Minibinder design against a Halorhodospira anti-sigma-factor antagonist

The target is an anti-sigma-factor antagonist from Halorhodospira, and the binding site is a mostly helical surface with a few loop residues.

Target sequence: MTRAALENGVDGRWRVTGRLELDTVGALWPQGTALFTAEGGVCEIDLAGVERTDSAGVALLIDWTRQARAHGGRLCLCHVPQQLLAIVHASGAEGVLEIADEPA

The starting design is a 78-residue minibinder: SFEEIRRRLFEMFREWAREHGVSPEDEEELLELAEEAIDLYARFLASQDPDDELYREALSRVMAPQMEQMIEEFLRRQ

Computed backbone of the complex, before any changes:
Amino acid sequence: MTRAALENGVDGRWRVTGRLELDTVGALWPQGTALFTAEGGVCEIDLAGVERTDSAGVALLIDWTRQARAHGGRLCLCHVPQQLLAIVHASGAEGVLEIADEPA
Amino acid sequence: SFEEIRRRLFEMFREWAREHGVSPEDEEELLELAEEAIDLYARFLASQDPDDELYREALSRVMAPQMEQMIEEFLRRQ
């Protein structure tokens, strides 16, 4: 069973993989400091590898997004799974998250 | 502070549980089941800028349904 992981790819894009749920987000949360170093720039996070998520996973992304903006950058989420989008829409969080509409 | 926010979340959750019909006898078991979630959300809320309501509101809207679902699932098992 895969825990959650935050990894940087060779292309410079960050990736989240595994389960992004209540029992996994706590360990992942402090790793987000790596996402906040791009002053004025955009940090892209690829979510294609997220197998499952819940409200805690969305809450993590909201907080990471806030922290990135506080450091002068932006966090952009790509390949967002439908399960995650459903939670975002149900909670109205699309107003605080930047989600890319990228073709596959 | 984290401890103050955590205490308030437990108090709110306890009141919310009573509103849904959880008996005083069962409250402690429910709170134990919810402790991990409350700790996590208290940590998120404690990290927020008090002047930035946009993120605080979004966070609250995300976590409230999860907390209510915990109460409803607990009651179904009773």

On the target, L22, V25, W29, A56, V58, A59, L60, I62 and V96 make up the nonpolar part of the site. D23, D54, D63, R66 and R69 supply its charges, and S55, S91 and G92 complete it. The binder meets this surface with helix 2, helix 3 and the loop between them. Every structure and outcome here comes from computer prediction, and none has been measured. Each variant is built on and compared with the baseline, the best design up to that point.

The first variant combines Y55->L and L59->A in helix 3, and it ranks far worse than the starting design. Binder Y55 lies against target R66 and V96 and hydrogen-bonds to R69, while binder L59 covers target A59 and I62. The replacements remove a hydroxyl and considerable nonpolar bulk, which may explain the drop, but the variant cannot be placed reliably on the target, so its contacts are unknown.

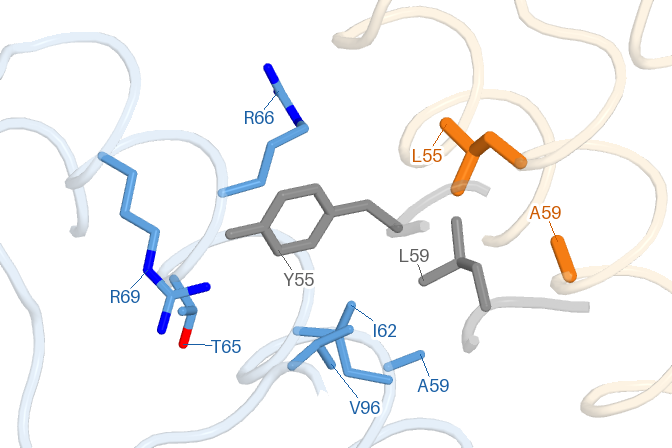
Y55->L and L59->A laid onto the baseline pose near target A59, I62, R66, R69 and V96, with old side chains gray, new ones orange and target residues blue. The close-ups each come from a single predicted structure, whose polar contacts are dashed; the description keeps to bonds found in a majority of the models.

With E36->R in helix 2 and Q66->H in helix 3, computed binding goes up. Binder E36 rests against target L22, whereas the arginine forms a salt bridge with neighboring D23. Binder H66 keeps the glutamine's contact with target S55 but gives up its hydrogen bond to D54. Turning a negative charge positive beside an aspartate may help, though neither replacement is tested alone. Both enter the baseline.

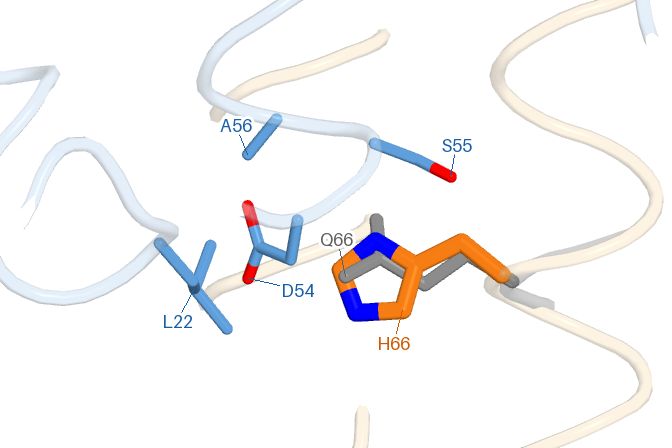
Q66->H beside target D54, S55 and A56.

R36->M in helix 2 with L59->W in helix 3 is predicted to weaken binding sharply. Methionine cannot keep the salt bridge to target D23, and tryptophan may be too bulky for the leucine's place against target A59 and I62. Both explanations are inferences, as no dependable bound arrangement emerges.

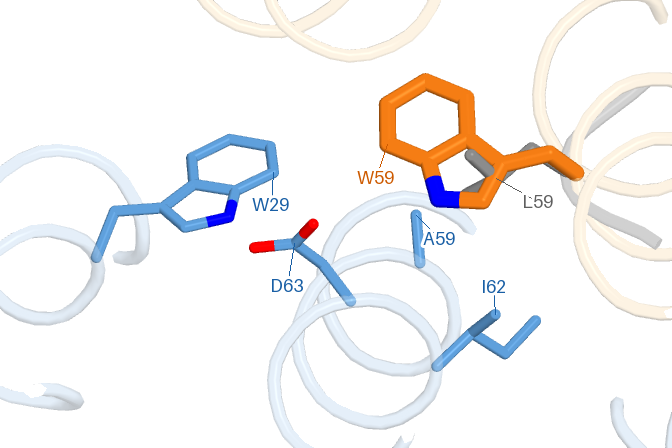
L59->W among target W29, A59, I62 and D63.

The helix 2 pair F44->W and S47->E scores far below the baseline. Binder W44 retains the phenylalanine's contacts with target W29, A59, L60 and D63 and adds V25. Binder E47 leans on target W29 but lacks the hydrogen bonds that serine and its backbone make to D63 and R66, and binder L40 leaves target L22. The larger ring's extra reach may not make up for these losses or for an acid placed near target D63.

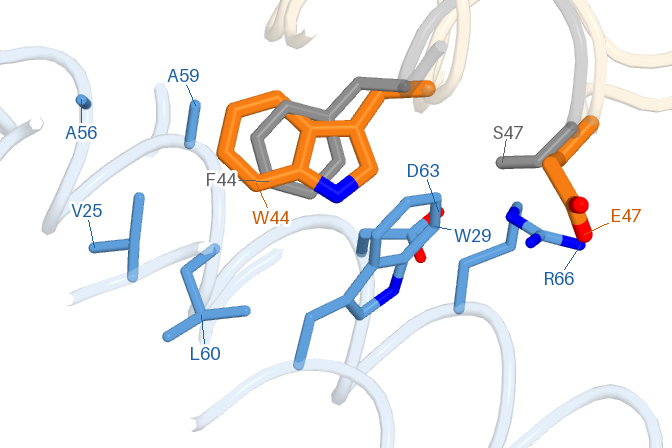
F44->W and S47->E with target V25, W29, D63 and R66.

With F44->V in helix 2 and L54->I in helix 3, computed binding goes down steeply. The valine reaches only target D63, letting go of W29, A59 and L60, while binder I54 still meets target V96. Binder Y41 and Q48 also lose their hydrogen bonds to the target. Valine is probably too short to cover this nonpolar patch.

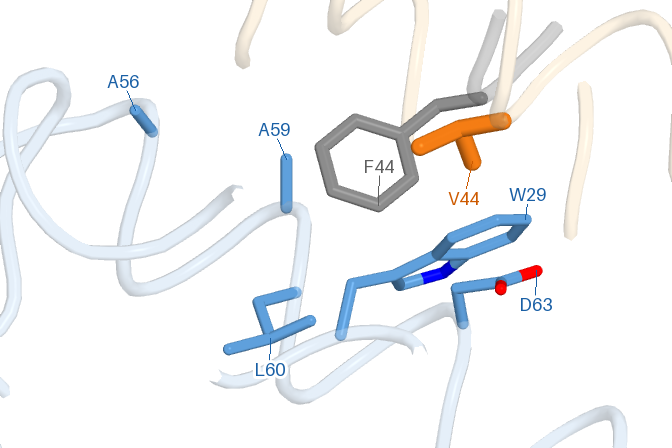
F44->V facing target W29, A59, L60 and D63.

L40->Y and F44->L, both in helix 2, are predicted to strengthen binding. Binder Y40 keeps the leucine's contacts with target L22 and V25, adds A56, and hydrogen-bonds to the target backbone at A56 and L60. Binder L44 still covers target W29, A59 and D63 but no longer L60, and binder S47 loses its hydrogen bond to target D63. Tyrosine seems to suit this spot by pairing a ring for the nonpolar surface with a hydroxyl for the backbone, and the smaller neighbor may make room for it. The two replacements are carried forward together.

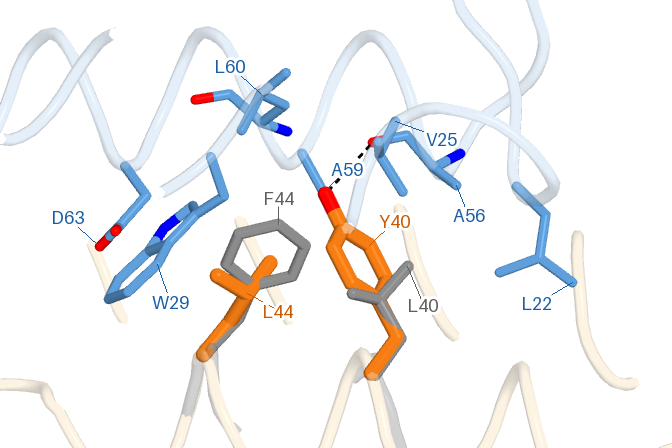
L40->Y and F44->L against target L22, V25, W29, A56 and L60.

A variant with Q48->A in the loop and L54->E in helix 3 ranks worse than this new baseline. Alanine touches target R66 but cannot make the glutamine's hydrogen bonds to D63 and R66. Binder E54 stays beside target V96, setting a charge against a nonpolar side chain, and binder Y55 trades its hydrogen bond to target R69 for one to D63. Either replacement could account for the decline.

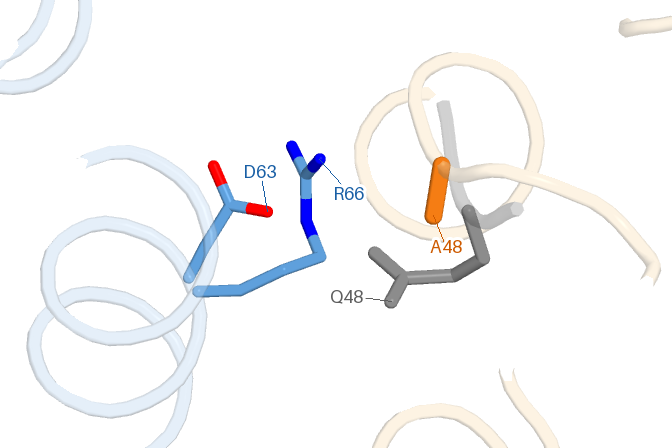
Q48->A next to target D63 and R66.

L59->V together with V62->K, both in helix 3, scores far below the baseline. Binder L59 covers target A59 and I62, and binder V62 sits against target S55, V58 and S91. The variant's position on the target is too uncertain to give new contacts. Valine may fall short of the leucine's partners, and lysine brings a long, charged side chain to a spot held by a small nonpolar one.

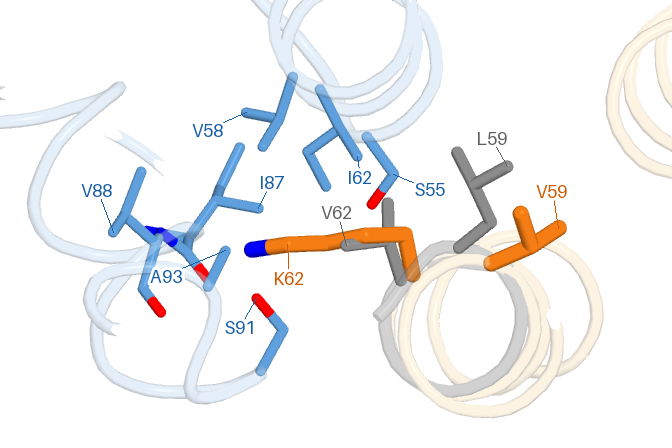
V62->K and L59->V laid onto the baseline pose near target S55, V58, I62 and S91.

Making L54->A and Y55->H in helix 3 sends computed binding down. The alanine only grazes target V96, which the leucine covers. Binder H55 keeps the tyrosine's contacts with target R66 and V96 and adds I62, but lacks its hydrogen bond to R69. Binder Q48 also loses its bond to target R66. Thinner packing and lost polar links plausibly share the cost.

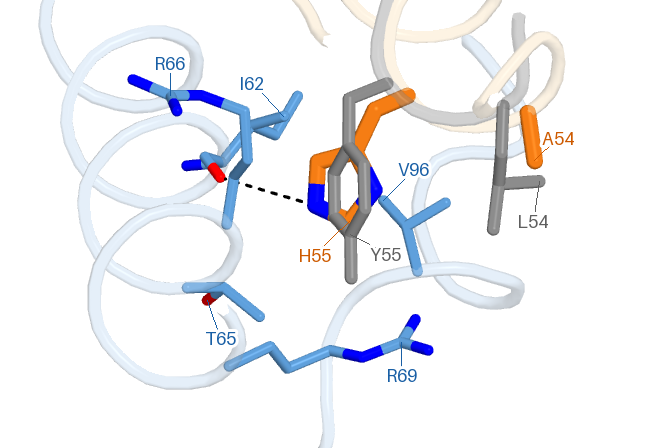
Y55->H and L54->A beside target I62, R66, R69 and V96.

Y40->R and L44->F in helix 2 are predicted to weaken binding greatly. Binder R40 meets target W29 and forms a salt bridge with D63, abandoning the tyrosine's place against L22, V25 and A56 and its backbone hydrogen bonds. Binder F44 lies against target R66, away from the leucine's partners W29, A59 and D63. The new salt bridge, even with another from binder D52 to target R66, appears to be a poor exchange for the nonpolar contacts.

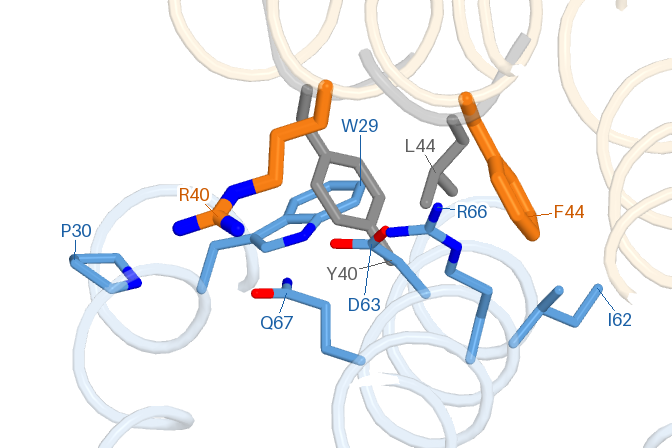
Y40->R and L44->F near target W29, D63 and R66, with the baseline binder laid onto the variant's pose.

The helix 3 variant L54->F with V62->L ranks worse. Binder F54 touches target V96 as the leucine does, and binder L62 keeps the valine's contacts with target S55, V58 and S91 while adding A59. However, binder A58 parts from target I62 and V96, and binder Y41 from target A59. The larger side chains may hold their neighbors off the surface.

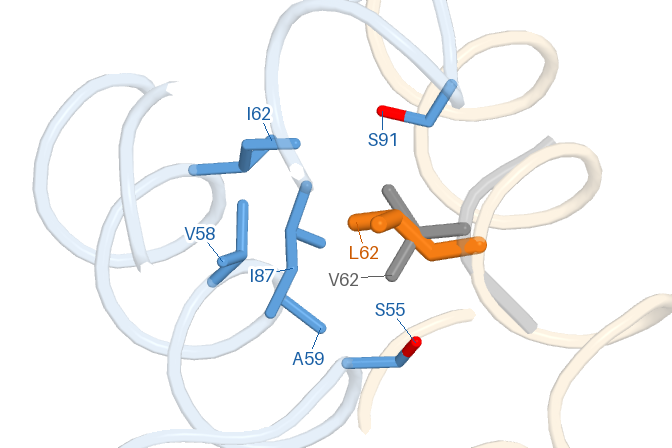
V62->L among target S55, V58, A59 and S91.

When A37->F and Y41->Q are made in helix 2, computed binding goes far down. Binder A37 touches only target L22, and the phenylalanine extends to W29 and A56. Binder Q41 has no lasting contact, whereas the tyrosine covers target A56 and A59 and hydrogen-bonds to the A56 backbone. The binder shifts, separating its R36 from target D23 and its Y40 from target L22 and V25. Added bulk at 37, a lost anchor at 41, or both could cause the move.

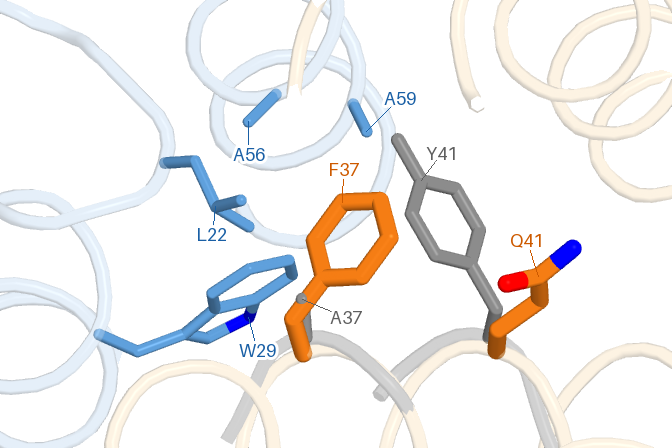
A37->F and Y41->Q near target L22, W29, A56 and A59, with the baseline binder laid onto the variant's pose.

Pairing A37->L in helix 2 with V62->H in helix 3 gives a variant that scores far below the baseline. Binder L37 stays on target L22. Binder H62 keeps the valine's contacts with target V58 and S91, exchanges S55 for I87 and hydrogen-bonds to S91. Meanwhile binder Y41 stops packing against target A56, and binder R61 against target S91. Crowding is possible, but the contacts do not fully explain so large a drop.

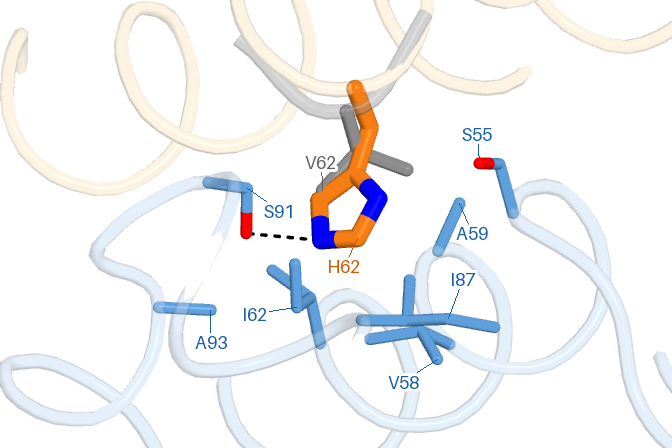
V62->H with target S55, V58, I87 and S91.

I5->V in helix 1 and D51->G in the loop leave computed binding about the same. Neither position holds a steady contact with the target before or after, which probably explains the tolerance. Binder D52 gains a salt bridge to target R66, while binder Q48 loses its hydrogen bond to that arginine and binder L54 leaves target V96. Neither replacement is kept.

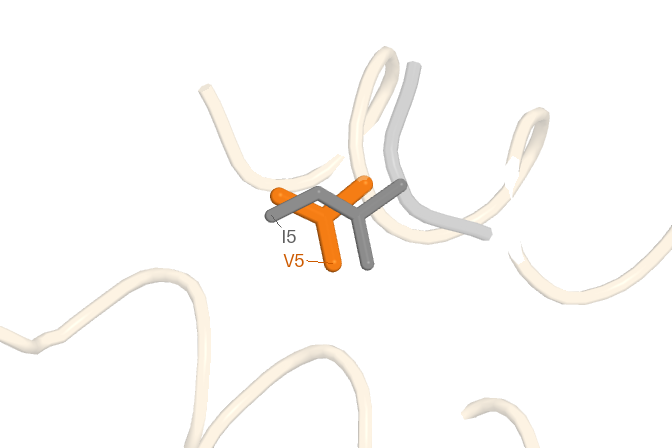
I5->V, with no target residue close enough to be drawn.

Y55->E and A58->K in helix 3 are predicted to weaken binding severely. In the baseline, binder Y55 meets target R66, R69 and V96, and binder A58 fits against target I62 and V96. No trustworthy complex is obtained for the variant. Although glutamate might complement the arginines, it removes the ring, and lysine is probably too long and too polar for the alanine's place.

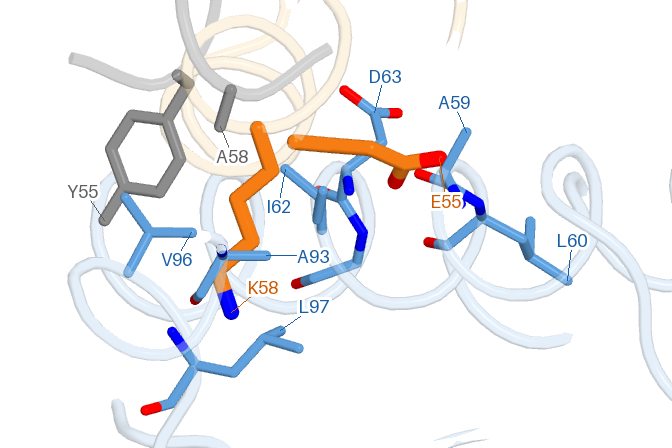
Y55->E and A58->K laid onto the baseline pose near target I62, D63 and V96.

With L44->I and S47->D in helix 2, the design ranks far worse. Binder I44 keeps the leucine's contacts with target W29 and D63 but misses A59. Binder S47 only brushes target D63 and R66, while the aspartate touches W29 and forms a salt bridge with R66, but comes close to the like charge of D63. Repulsion and a poorer fit for isoleucine may outweigh the bridge, and binder Q48 loses its bond to target R66 as well.

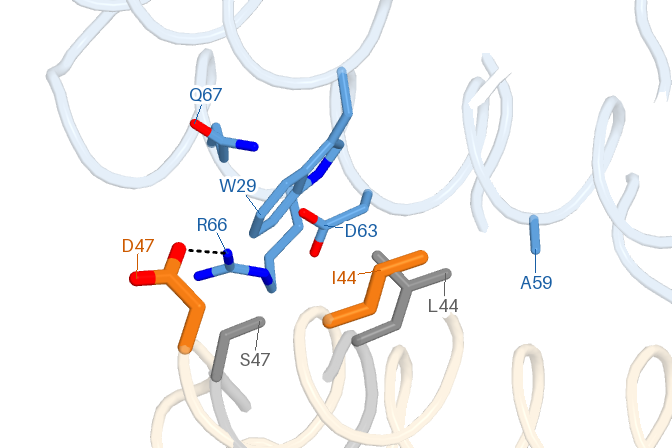
L44->I and S47->D facing target W29, A59, D63 and R66.

Y40->Q and Y41->M in helix 2 take computed binding sharply down. Binder Q40 touches only target W29, and binder M41 meets target W29 and A59. The tyrosines' hydrogen bonds to the target backbone disappear, and the binder moves, with its R36 leaving target D23 and its L44 leaving target W29. This suggests that the tyrosine pair helps fix the position of helix 2.

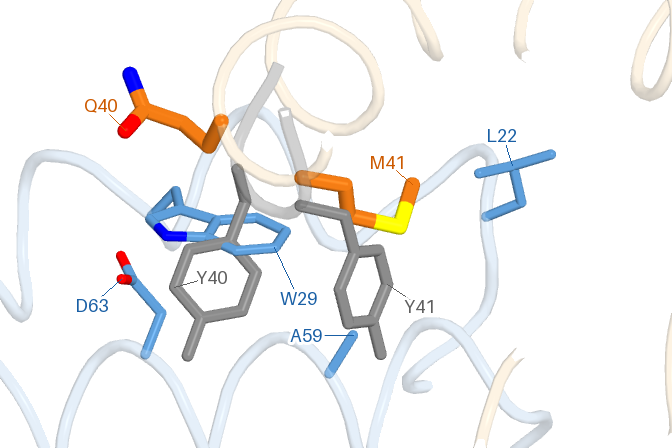
Y40->Q and Y41->M near target L22, W29, A59 and D63, with the baseline binder laid onto the variant's pose.

A variant carrying A58->Y and L59->K in helix 3 scores far below the baseline. Binder A58 and L59 together cover target A59, I62 and V96. The prediction does not settle on a bound position for the variant, so the cause is uncertain, but a large ring in place of alanine and a charge in place of leucine both seem ill suited to this nonpolar surface.

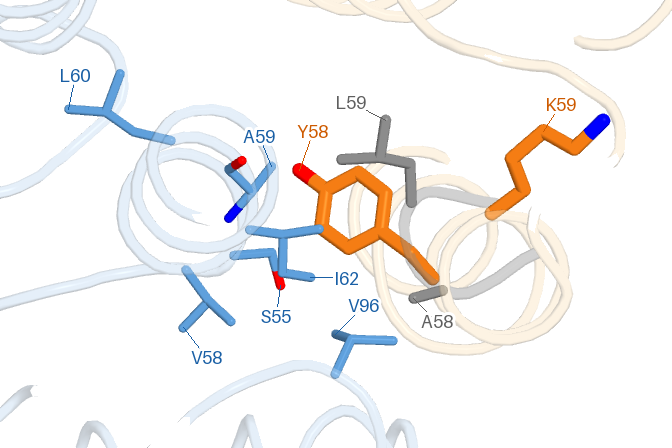
A58->Y and L59->K laid onto the baseline pose near target A59, I62 and V96.

The best design overall carries E36->R, L40->Y, F44->L and Q66->H. It ranks far better than the start, and its interface is predicted with confidence.

Final sequence: SFEEIRRRLFEMFREWAREHGVSPEDEEELLELAERAIDYYARLLASQDPDDELYREALSRVMAPHMEQMIEEFLRRQ

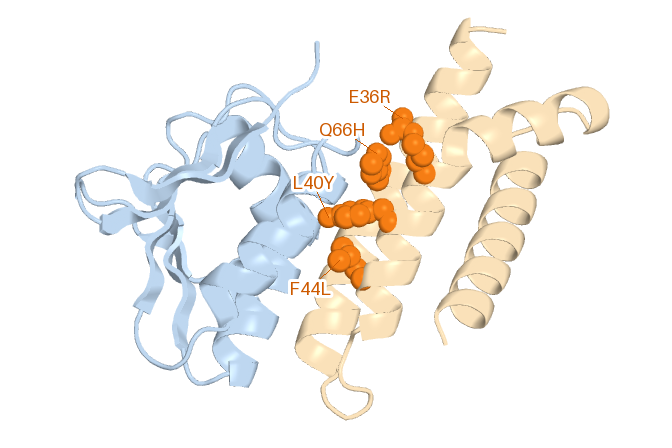
The whole final complex, with the target pale blue, the binder pale orange and the side chains that differ from the start as orange spheres.

The predictions favor a binder that covers the target's nonpolar surface with closely fitted side chains and adds well-placed polar links, although paired replacements leave each position's share uncertain. On binder helix 2, that means arginine at 36 for target D23, a small residue at 37, tyrosines at 40 and 41 that both pack and bond to the target backbone, and leucine at 44 against target W29 and A59. In the loop, glutamine at 48 links target D63 and R66.

On binder helix 3, they favor leucines at 54 and 59 and alanine at 58 over target A59, I62 and V96, tyrosine at 55 reaching target R69, and a compact valine at 62. Binder R61 and H66 meet target S91 and S55, respectively. The changes to avoid, by the same predictions, are extra bulk at binder positions 37, 58 and 62, charges on the nonpolar face, an acid at 47 near target D63, and the loss of L59 or any of the interface tyrosines.